Interviewer: The target is a DUF2591 domain-containing protein from Gammaproteobacteria, possibly just one domain of it.

Target sequence: MAAYNLHIKRENEILDSEWLAICAQDKTLSVQHVAIAINPQTGEKIEISTPNSCVWTSPASCNKYYFSYFNGRITFGSDEIQVNKAKEIAKLLRAKVVGDEGEEY

The starting minibinder, 73 residues long: QPPVRRLVFVYDDDGDFYPAFDDGEPFPGALADELQVRLAAFRRARRRDPDTPEPALFLLELARRAGFVIEFQ

Computed backbone of the complex, before any changes:
């Protein structure tokens, strides 16, 4: 099944300093520049470079979700719980949550 | 203990790039069409601004498709 991404986007590009400030002020957000992945069949660990990524920990479920800053926008998956968090962040940035074709959420 | 390999974008002399491990081993498998489109968008953004940050979600998704499970810190 193909996954698609959503974006926090506004007319003027979101500055990386604005994004990092939001991540620093929110206790549920943690900037993570490196992710760890494990192959459960082999036990191999690898590192994945994730510069300017931020991990959101949902207070309700303790599940974790990635937000990735890229080229003036913040990109994330389409999980409904994460979309609600993304809308909160977008409001702080005076931005909108849009899909790949510009459809507003 | 062997060092942990890092999945990164490797850049060639012409400024083109591809996902690989930092020891030079290419990432196995073909890219799905969706990932190729996202990679092309990143290439365009990087041509406009060479300081464009690498798209972390691309590498995470690539690892997941290869059977890796992401562990959060």
């Amino acid at each position: 099944m193909a996954a698609y991404n959503l974006h926090i986007k506004r007319e003027n590009e979101i500055l990386d300093s604005e994004w990092l400030a939001i991540c620093a002020q929110d206790k549920t957000l943690s900037v993570q520049h490196v992710a760890i992945a494990i192959n459960p069949q082999t036990g191999e660990k690898i590192e994945i470079s994730t510069p300017n990524s931020c991990v959101w920990t949902s207070p309700a479920s303790c599940n974790k979700y990635y937000f990735s800053y890229f080229n003036g926008r913040i990109t994330f998956g389409s999980d409904e719980i994460q979309v609600n968090k993304a809308k909160e962040i977008a409001k702080l940035l005076r931005a909108k949550v849009v899909g790949d074709e510009g459809e507003e959420y | 203990q062997p060092p942990v390999r890092r999945l990164v974008f490797v850049y060639d002399d012409d400024g083109d790039f591809y996902p690989a491990f930092d020891d030079g081993e290419p990432f196995p498998g073909a890219l799905a069409d969706e990932l190729q489109v996202r990679l092309a968008a990143f290439r365009r953004a990087r041509r406009r601004d060479p300081d464009t940050p690498e798209p972390a979600l691309f590498l995470l998704e690539l690892a997941r498709r290869a059977g890796f499970v992401i562990e959060f810190q």

What is the site like?

Designer: It is mostly strands. Target Ile36, Ile38 and Glu47 offer backbone hydrogen bonds, while Ile46, Ile48, Tyr66 and Phe70 offer hydrophobic surface. All structures and binding effects here are computed predictions, not laboratory measurements. Mutations are always in the binder, and the residues they contact belong to the target.

Interviewer: Take serine in place of Phe42 in helix 1 and methionine in place of loop residue Glu54. Neither original steadily touches the target. Is binding compromised?

Designer: No, predicted binding is about the same. Ser42 meets target Phe70 and Met54 grazes it, apparently adding little. The start remains the reference, which changes only when a design beats it.

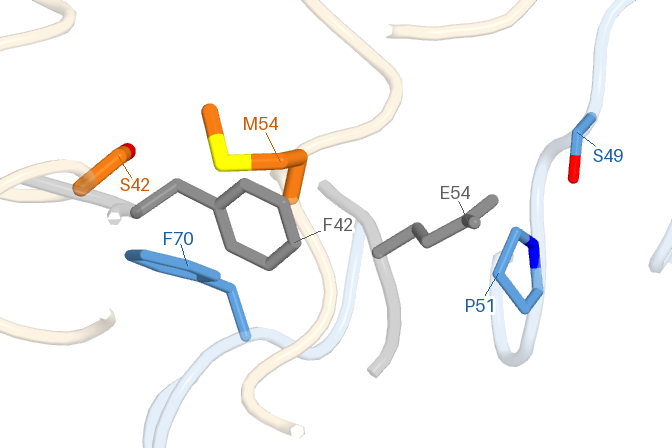
Ser42 and Met54 near target Ser49, Pro51 and Phe70, with old side chains gray, new ones orange and target residues blue. Throughout, dashed lines are the polar contacts of just the one model drawn; the text counts only contacts that most of the models share.

Interviewer: Consider leucine in place of loop residue Arg5, which salt-bridges target Glu44, and valine in place of Leu60, which reaches Ile48, Thr50 and Tyr66 from helix 2. Stronger, weaker or no change?

Designer: Essentially no predicted change. Leu5 loses the bridge but keeps a backbone bond to target Glu47, and Val60 retains only Ile48. New contacts with target Ser68 and Phe70 may compensate.

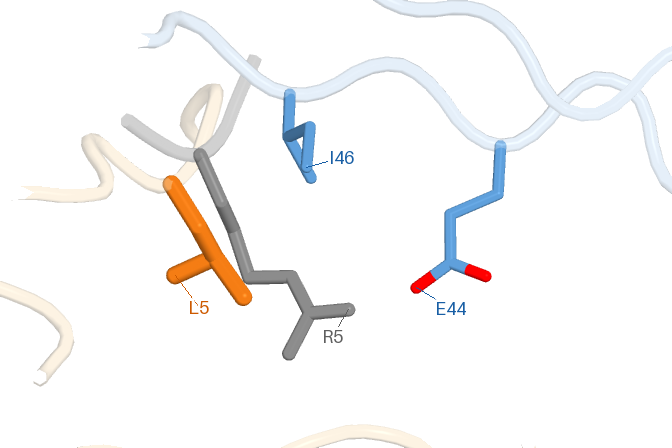
Leucine in place of Arg5, near target Glu44 and Ile46.

Interviewer: Binder Leu7 in strand 1 and Val69 in a loop pair with the backbones of target Glu47 and Ile38. Would arginine in place of Leu7, alanine in place of Leu60 and proline in place of Val69 mature affinity?

Designer: No, predicted affinity erodes sharply, and no reliable pose emerges. Proline lacks an amide hydrogen and could disrupt strand pairing, while the other mutations remove hydrophobic bulk.

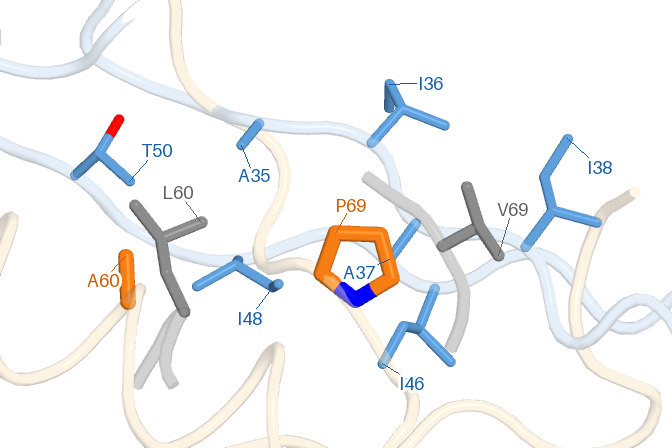
Pro69 and Ala60 overlaid on the reference pose, near target Ile38, Ile48 and Thr50.

Interviewer: Next come glutamate in place of Ala40 in helix 1, glycine in place of Pro55 in helix 2 and tyrosine in place of loop residue Phe68. Ala40 has no steady partner, Pro55 touches target Phe70, and Phe68 covers Ala37, Ile38, Asn39 and Ile46. What happens to affinity?

Designer: It is predicted to stay about level. Tyr68 adds a hydrogen bond to target Glu44, Gly55 loses Phe70 and Glu40 stays free, so gains and losses may cancel.

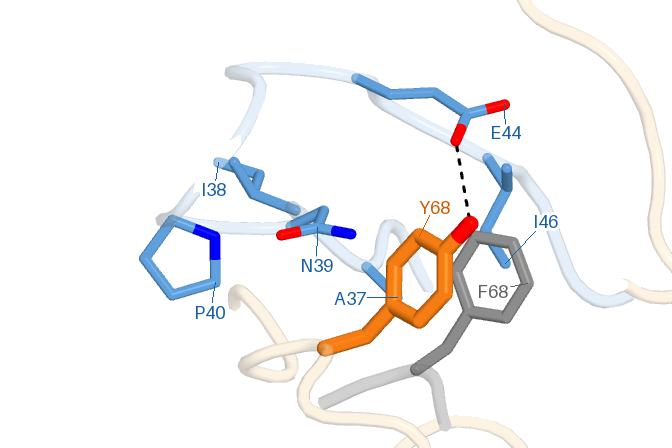
Tyrosine in place of Phe68, near target Asn39, Glu44 and Ile46.

Interviewer: What about valine in place of Glu54, tyrosine in place of Pro55 and phenylalanine in place of Ala63, which skims target Ile46 and Ile48 from helix 2? Enhancing or reducing?

Designer: Expected to be reducing. Phe63 packs against target Ala37 and both isoleucines, Tyr55 meets Thr75 and Val54 grazes Phe70. The added contacts don't explain the decline.

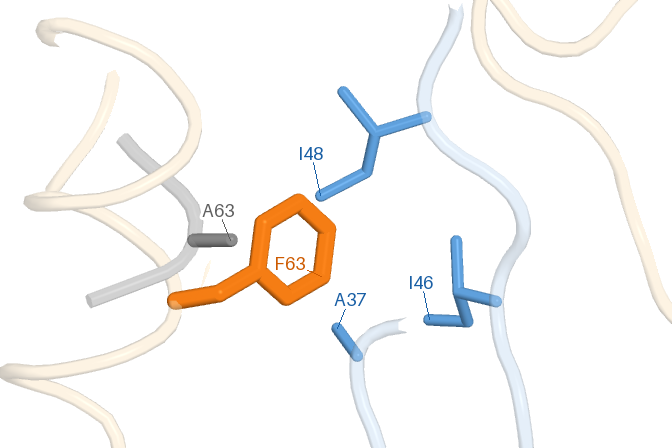
Phenylalanine in place of Ala63, near target Ala37, Ile46 and Ile48.

Interviewer: Does isoleucine in place of Leu60, beside target Ile48, Thr50 and Tyr66, compromise binding?

Designer: It doesn't; it strengthens predicted binding and becomes the reference. Ile60 keeps only Tyr66, but binder Val8 gains target Ser49, and binder Glu54 gains Ser68 and Phe70. The branched side chain may subtly reseat the binder.

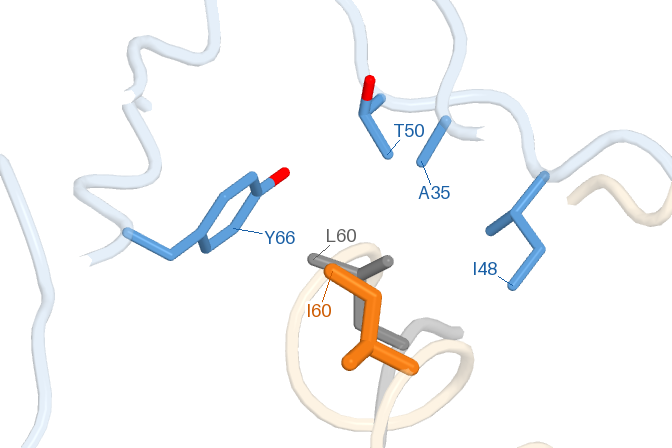
Isoleucine in place of Leu60, near target Ile48, Thr50 and Tyr66.

Interviewer: Sort this as stronger, weaker or unchanged: arginine in place of Phe17, without steady contact in strand 2, aspartate in place of Glu54, which bonds to target Ser68, and tryptophan in place of Phe68.

Designer: Weaker, by prediction. Asp54 keeps that bond, Trp68 keeps the same partners and Arg17 brushes target Phe70, so no cause stands out.

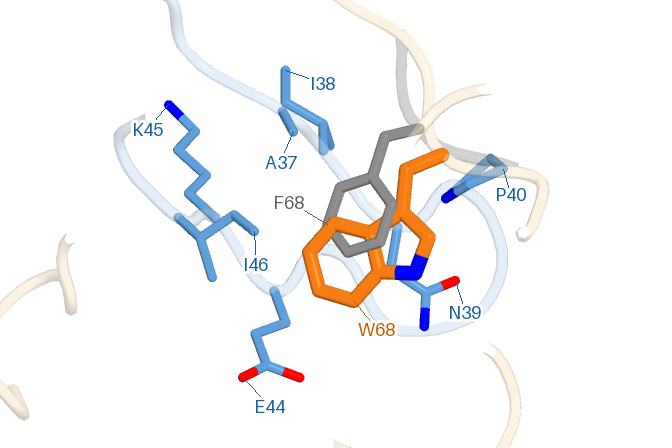
Tryptophan in place of Phe68, near target Ala37, Asn39 and Ile46.

Interviewer: In helix 2, Leu59 touches target Ile48 and Ile60 touches Tyr66, while loop residue Glu71 pairs with Ile36. Would tyrosine in place of Leu59, valine in place of Ile60 and leucine in place of Glu71 mature affinity?

Designer: No, modelled affinity erodes greatly. Those contacts persist, and although binder Val8 loses target Ser49, that hardly explains so large a fall.

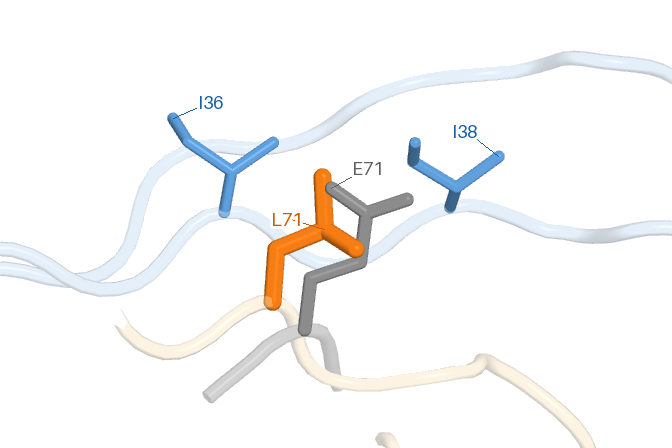
Leucine in place of Glu71, near target Ile36 and Ile38.

Interviewer: Take asparagine in place of Glu54, leucine in place of Ile60 and proline in place of Ala56, which rests on target Thr50 from helix 2. What does that do to affinity?

Designer: It raises predicted affinity, and all three enter the reference. Asn54 hydrogen-bonds to both the backbone and side chain of target Ser68 and touches Thr75. Pro56 keeps Thr50, and Leu60 regains Ile48 and Thr50. An amide that both donates and accepts bonds may suit this spot, though its effect isn't isolated.

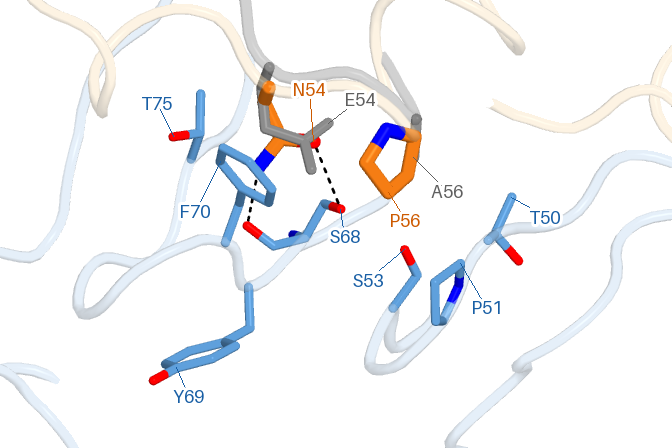
Asn54 and Pro56 near target Thr50, Ser68 and Thr75.

Interviewer: Now phenylalanine in place of Asn54, serine in place of Pro55 and proline in place of loop residue Phe72, which lies against target Val55, Lys64 and Tyr66. Enhancing or reducing?

Designer: Expected to be strongly reducing. Phe54 loses the bonds to target Ser68, Ser55 makes only glancing contacts and Pro72 keeps just Lys64. Two patches probably loosen together.

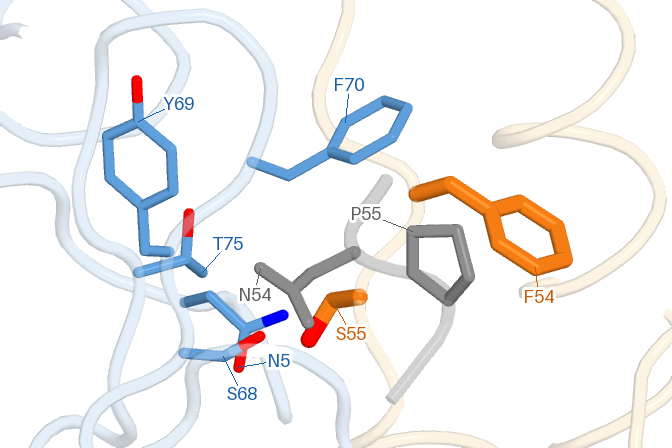
Phe54 and Ser55 near target Ser68, Phe70 and Thr75.

Interviewer: Tell me if tryptophan in place of Pro53, a loop residue grazing target Phe70, compromises binding.

Designer: Yes, predicted binding suffers. Trp53 packs against Phe70 and its backbone bonds to target Arg73, but binder Leu7 loses its backbone bond to target Ser49. Fitting the large ring may strain the strand pairing.

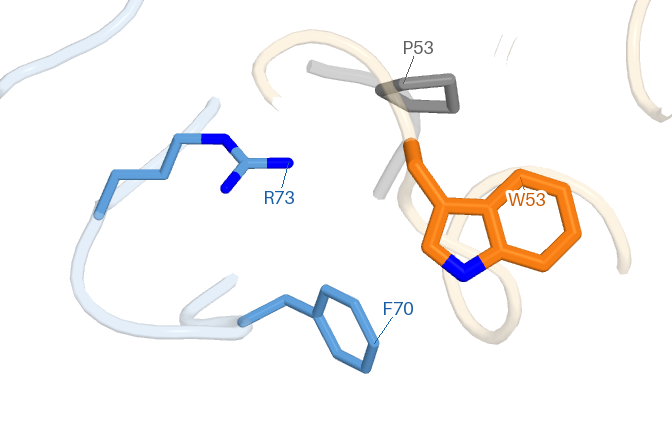
Tryptophan in place of Pro53, near target Phe70 and Arg73.

Interviewer: In the loops, Val4 touches target Lys45, Ile46 and Glu47, and Thr52 hydrogen-bonds to Arg73. With tyrosine in place of each, is binding stronger, weaker or unchanged?

Designer: Weaker in the model. Tyr4 adds target Ile36, and Tyr52 trades Arg73 for His7 and Asp100, perhaps a poor exchange.

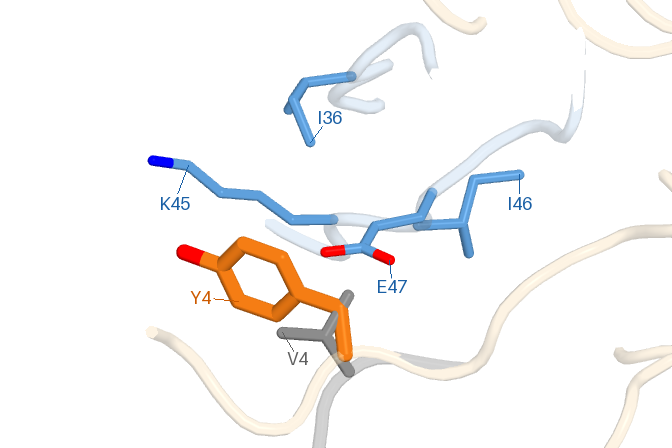
Tyrosine in place of Val4, near target Ile36, Lys45, Ile46 and Glu47.

Interviewer: Arg6 in strand 1 salt-bridges target Glu47 and touches Val34 and Ser49. Would leucine in place of Arg5, valine in place of Arg6 and methionine in place of Phe68 mature affinity?

Designer: No, computed affinity erodes steeply. Leu5 keeps its backbone bond and Met68 most of its partners, but Val6 merely touches Glu47. Losing the charge pair and the aromatic ring may both matter.

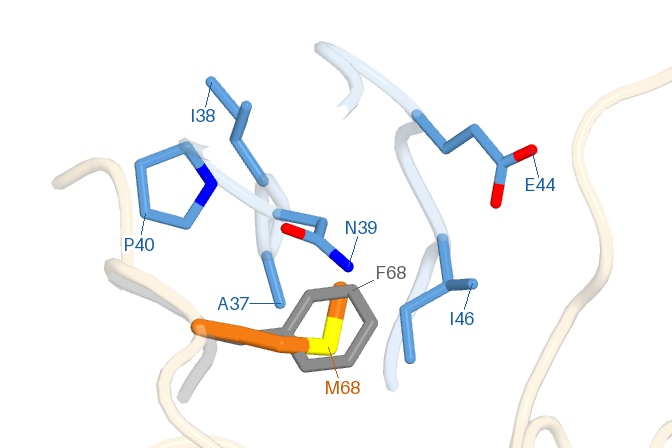
Methionine in place of Phe68, near target Ala37, Asn39 and Ile46.

Interviewer: What happens to affinity with aspartate in place of Thr52, valine in place of Asn54 and aspartate in place of Leu57, which meets target Ser68 and Thr75 from helix 2?

Designer: It is predicted to fall greatly. Asp52 and Val54 lose the hydrogen bonds to target Arg73 and Ser68, and Asp57 makes only faint contact. A short, charged side chain probably replaces leucine's packing poorly.

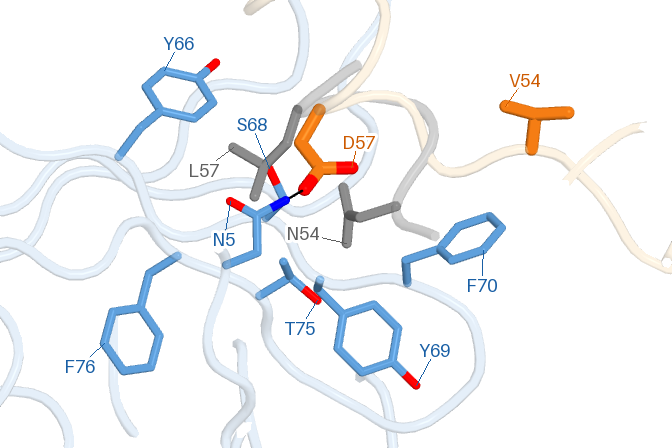
Asp57 and Val54 near target Ser68, Phe70 and Thr75.

Interviewer: In helix 2, take alanine in place of Pro56, on target Thr50, and asparagine in place of Leu59, on Ile48. Enhancing or reducing?

Designer: Expected to be enhancing, and this becomes the reference. Ala56 keeps Thr50, Asn59 only skims Ile48, and binder Leu57 gains target Phe76. The helix may settle better, though neither mutation can be credited alone.

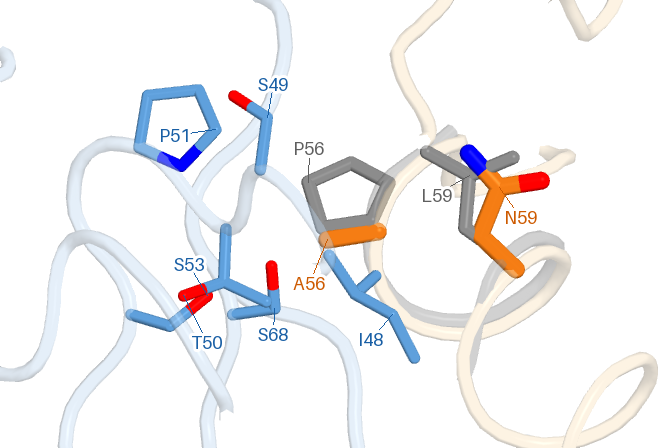
Ala56 and Asn59 near target Ile48 and Thr50.

Interviewer: Does tyrosine in place of Pro28, a loop residue just reaching target Glu44, compromise binding?

Designer: Yes, severely, in the prediction. Tyr28 finds no steady partner, and binder Leu57 loses target Phe76. Proline's rigidity may help shape the binder.

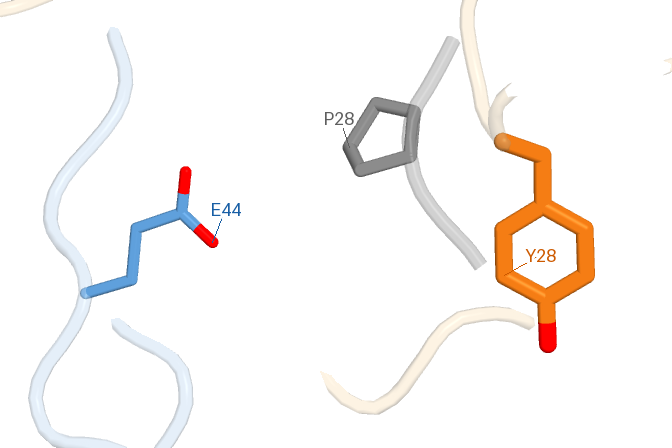
Tyrosine in place of Pro28, near target Glu44.

Interviewer: Sort tyrosine in place of Ala66, which grazes target Asn39 from helix 2: stronger, weaker or no change?

Designer: Much weaker, as modelled. Tyr66 still only grazes Asn39, and binder Leu57 again loses target Phe76. Crowding is possible, but the contacts leave the size of the drop unexplained.

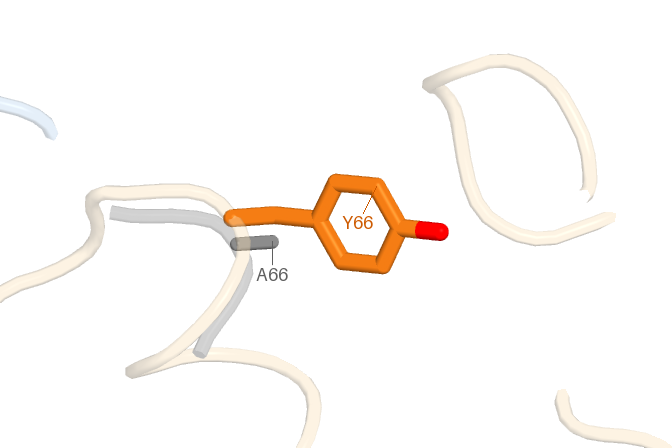
Tyrosine in place of Ala66, with no target residue close enough to draw.

Interviewer: Would arginine in place of Val4, beside target Lys45, and glutamate in place of Leu57, on Ser68, Thr75 and Phe76, mature affinity?

Designer: No, predicted affinity erodes. Arg4 salt-bridges target Glu47 but sits near positive Lys45. Glu57 bonds to Ser68 but gives up Thr75 and Phe76, while binder Asn54 loses its bond to Ser68's backbone. Repulsion and lost packing may outweigh the gains.

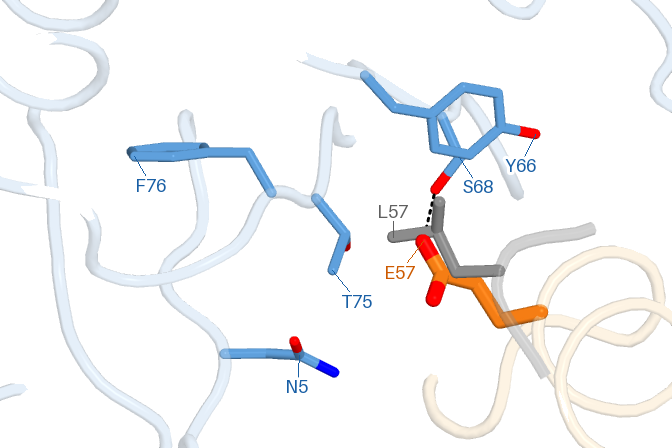
Glutamate in place of Leu57, near target Ser68, Thr75 and Phe76.

Interviewer: In helix 1, Leu31 brushes target Ile46, and Arg48 brushes Asp100 and Glu101. What do valine in place of Leu31 and glutamine in place of Arg48 do to affinity?

Designer: They lower predicted affinity. Neither new residue holds a contact, so light packing or longer-range charge attraction may matter here.

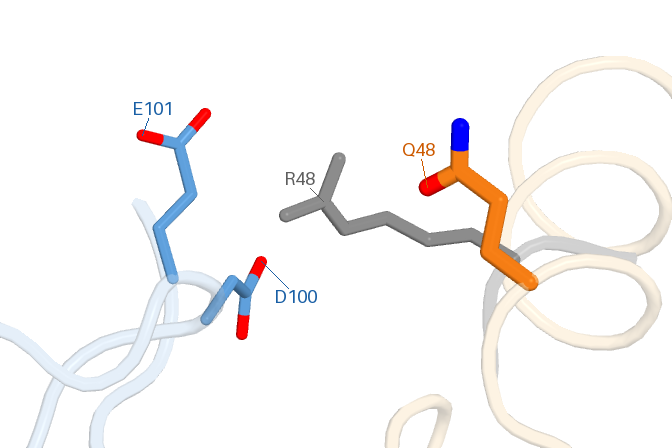
Glutamine in place of Arg48, near target Asp100 and Glu101.

Interviewer: Which design ranks highest overall?

Designer: The one with asparagine in place of both Glu54 and Leu59, with Ala56 and Leu60 as at the start. Its predicted binding is far better than the starting design's, and its interface is confidently modelled.

Its sequence: QPPVRRLVFVYDDDGDFYPAFDDGEPFPGALADELQVRLAAFRRARRRDPDTPNPALFNLELARRAGFVIEFQ

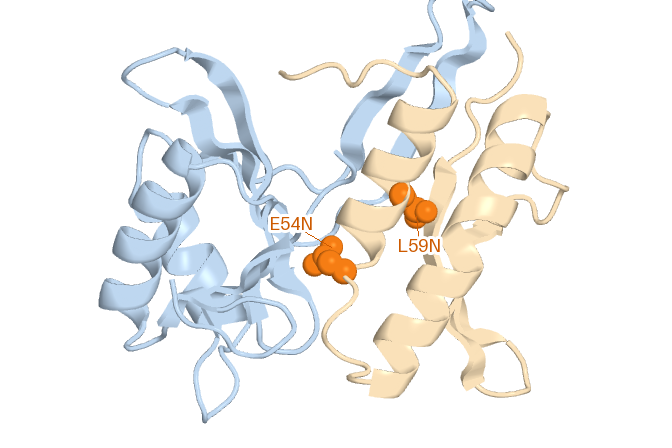
The final complex, with the target pale blue, the binder pale orange and side chains differing from the start as orange spheres.

Interviewer: What does this target want from a binder?

Designer: The predictions favor backbone pairing along two stretches: binder Arg5 and Leu7 with target Glu47 and Ser49, and binder Val69 and Glu71 with target Ile38 and Ile36. They favor hydrophobic side chains at binder positions 57 and 60, and aromatic rings at 68 and 72. The preferred polar contacts are binder Arg6 to target Glu47, Thr52 to target Arg73 and Asn54 to target Ser68, though most of this evidence comes from combined mutations.

They disfavor acids at binder position 57, bulky rings at 28, 53 and 66, and designs with proline at 69 or 72. Extra contact alone is a poor guide, since several larger side chains touch more of the target in designs predicted to bind less well.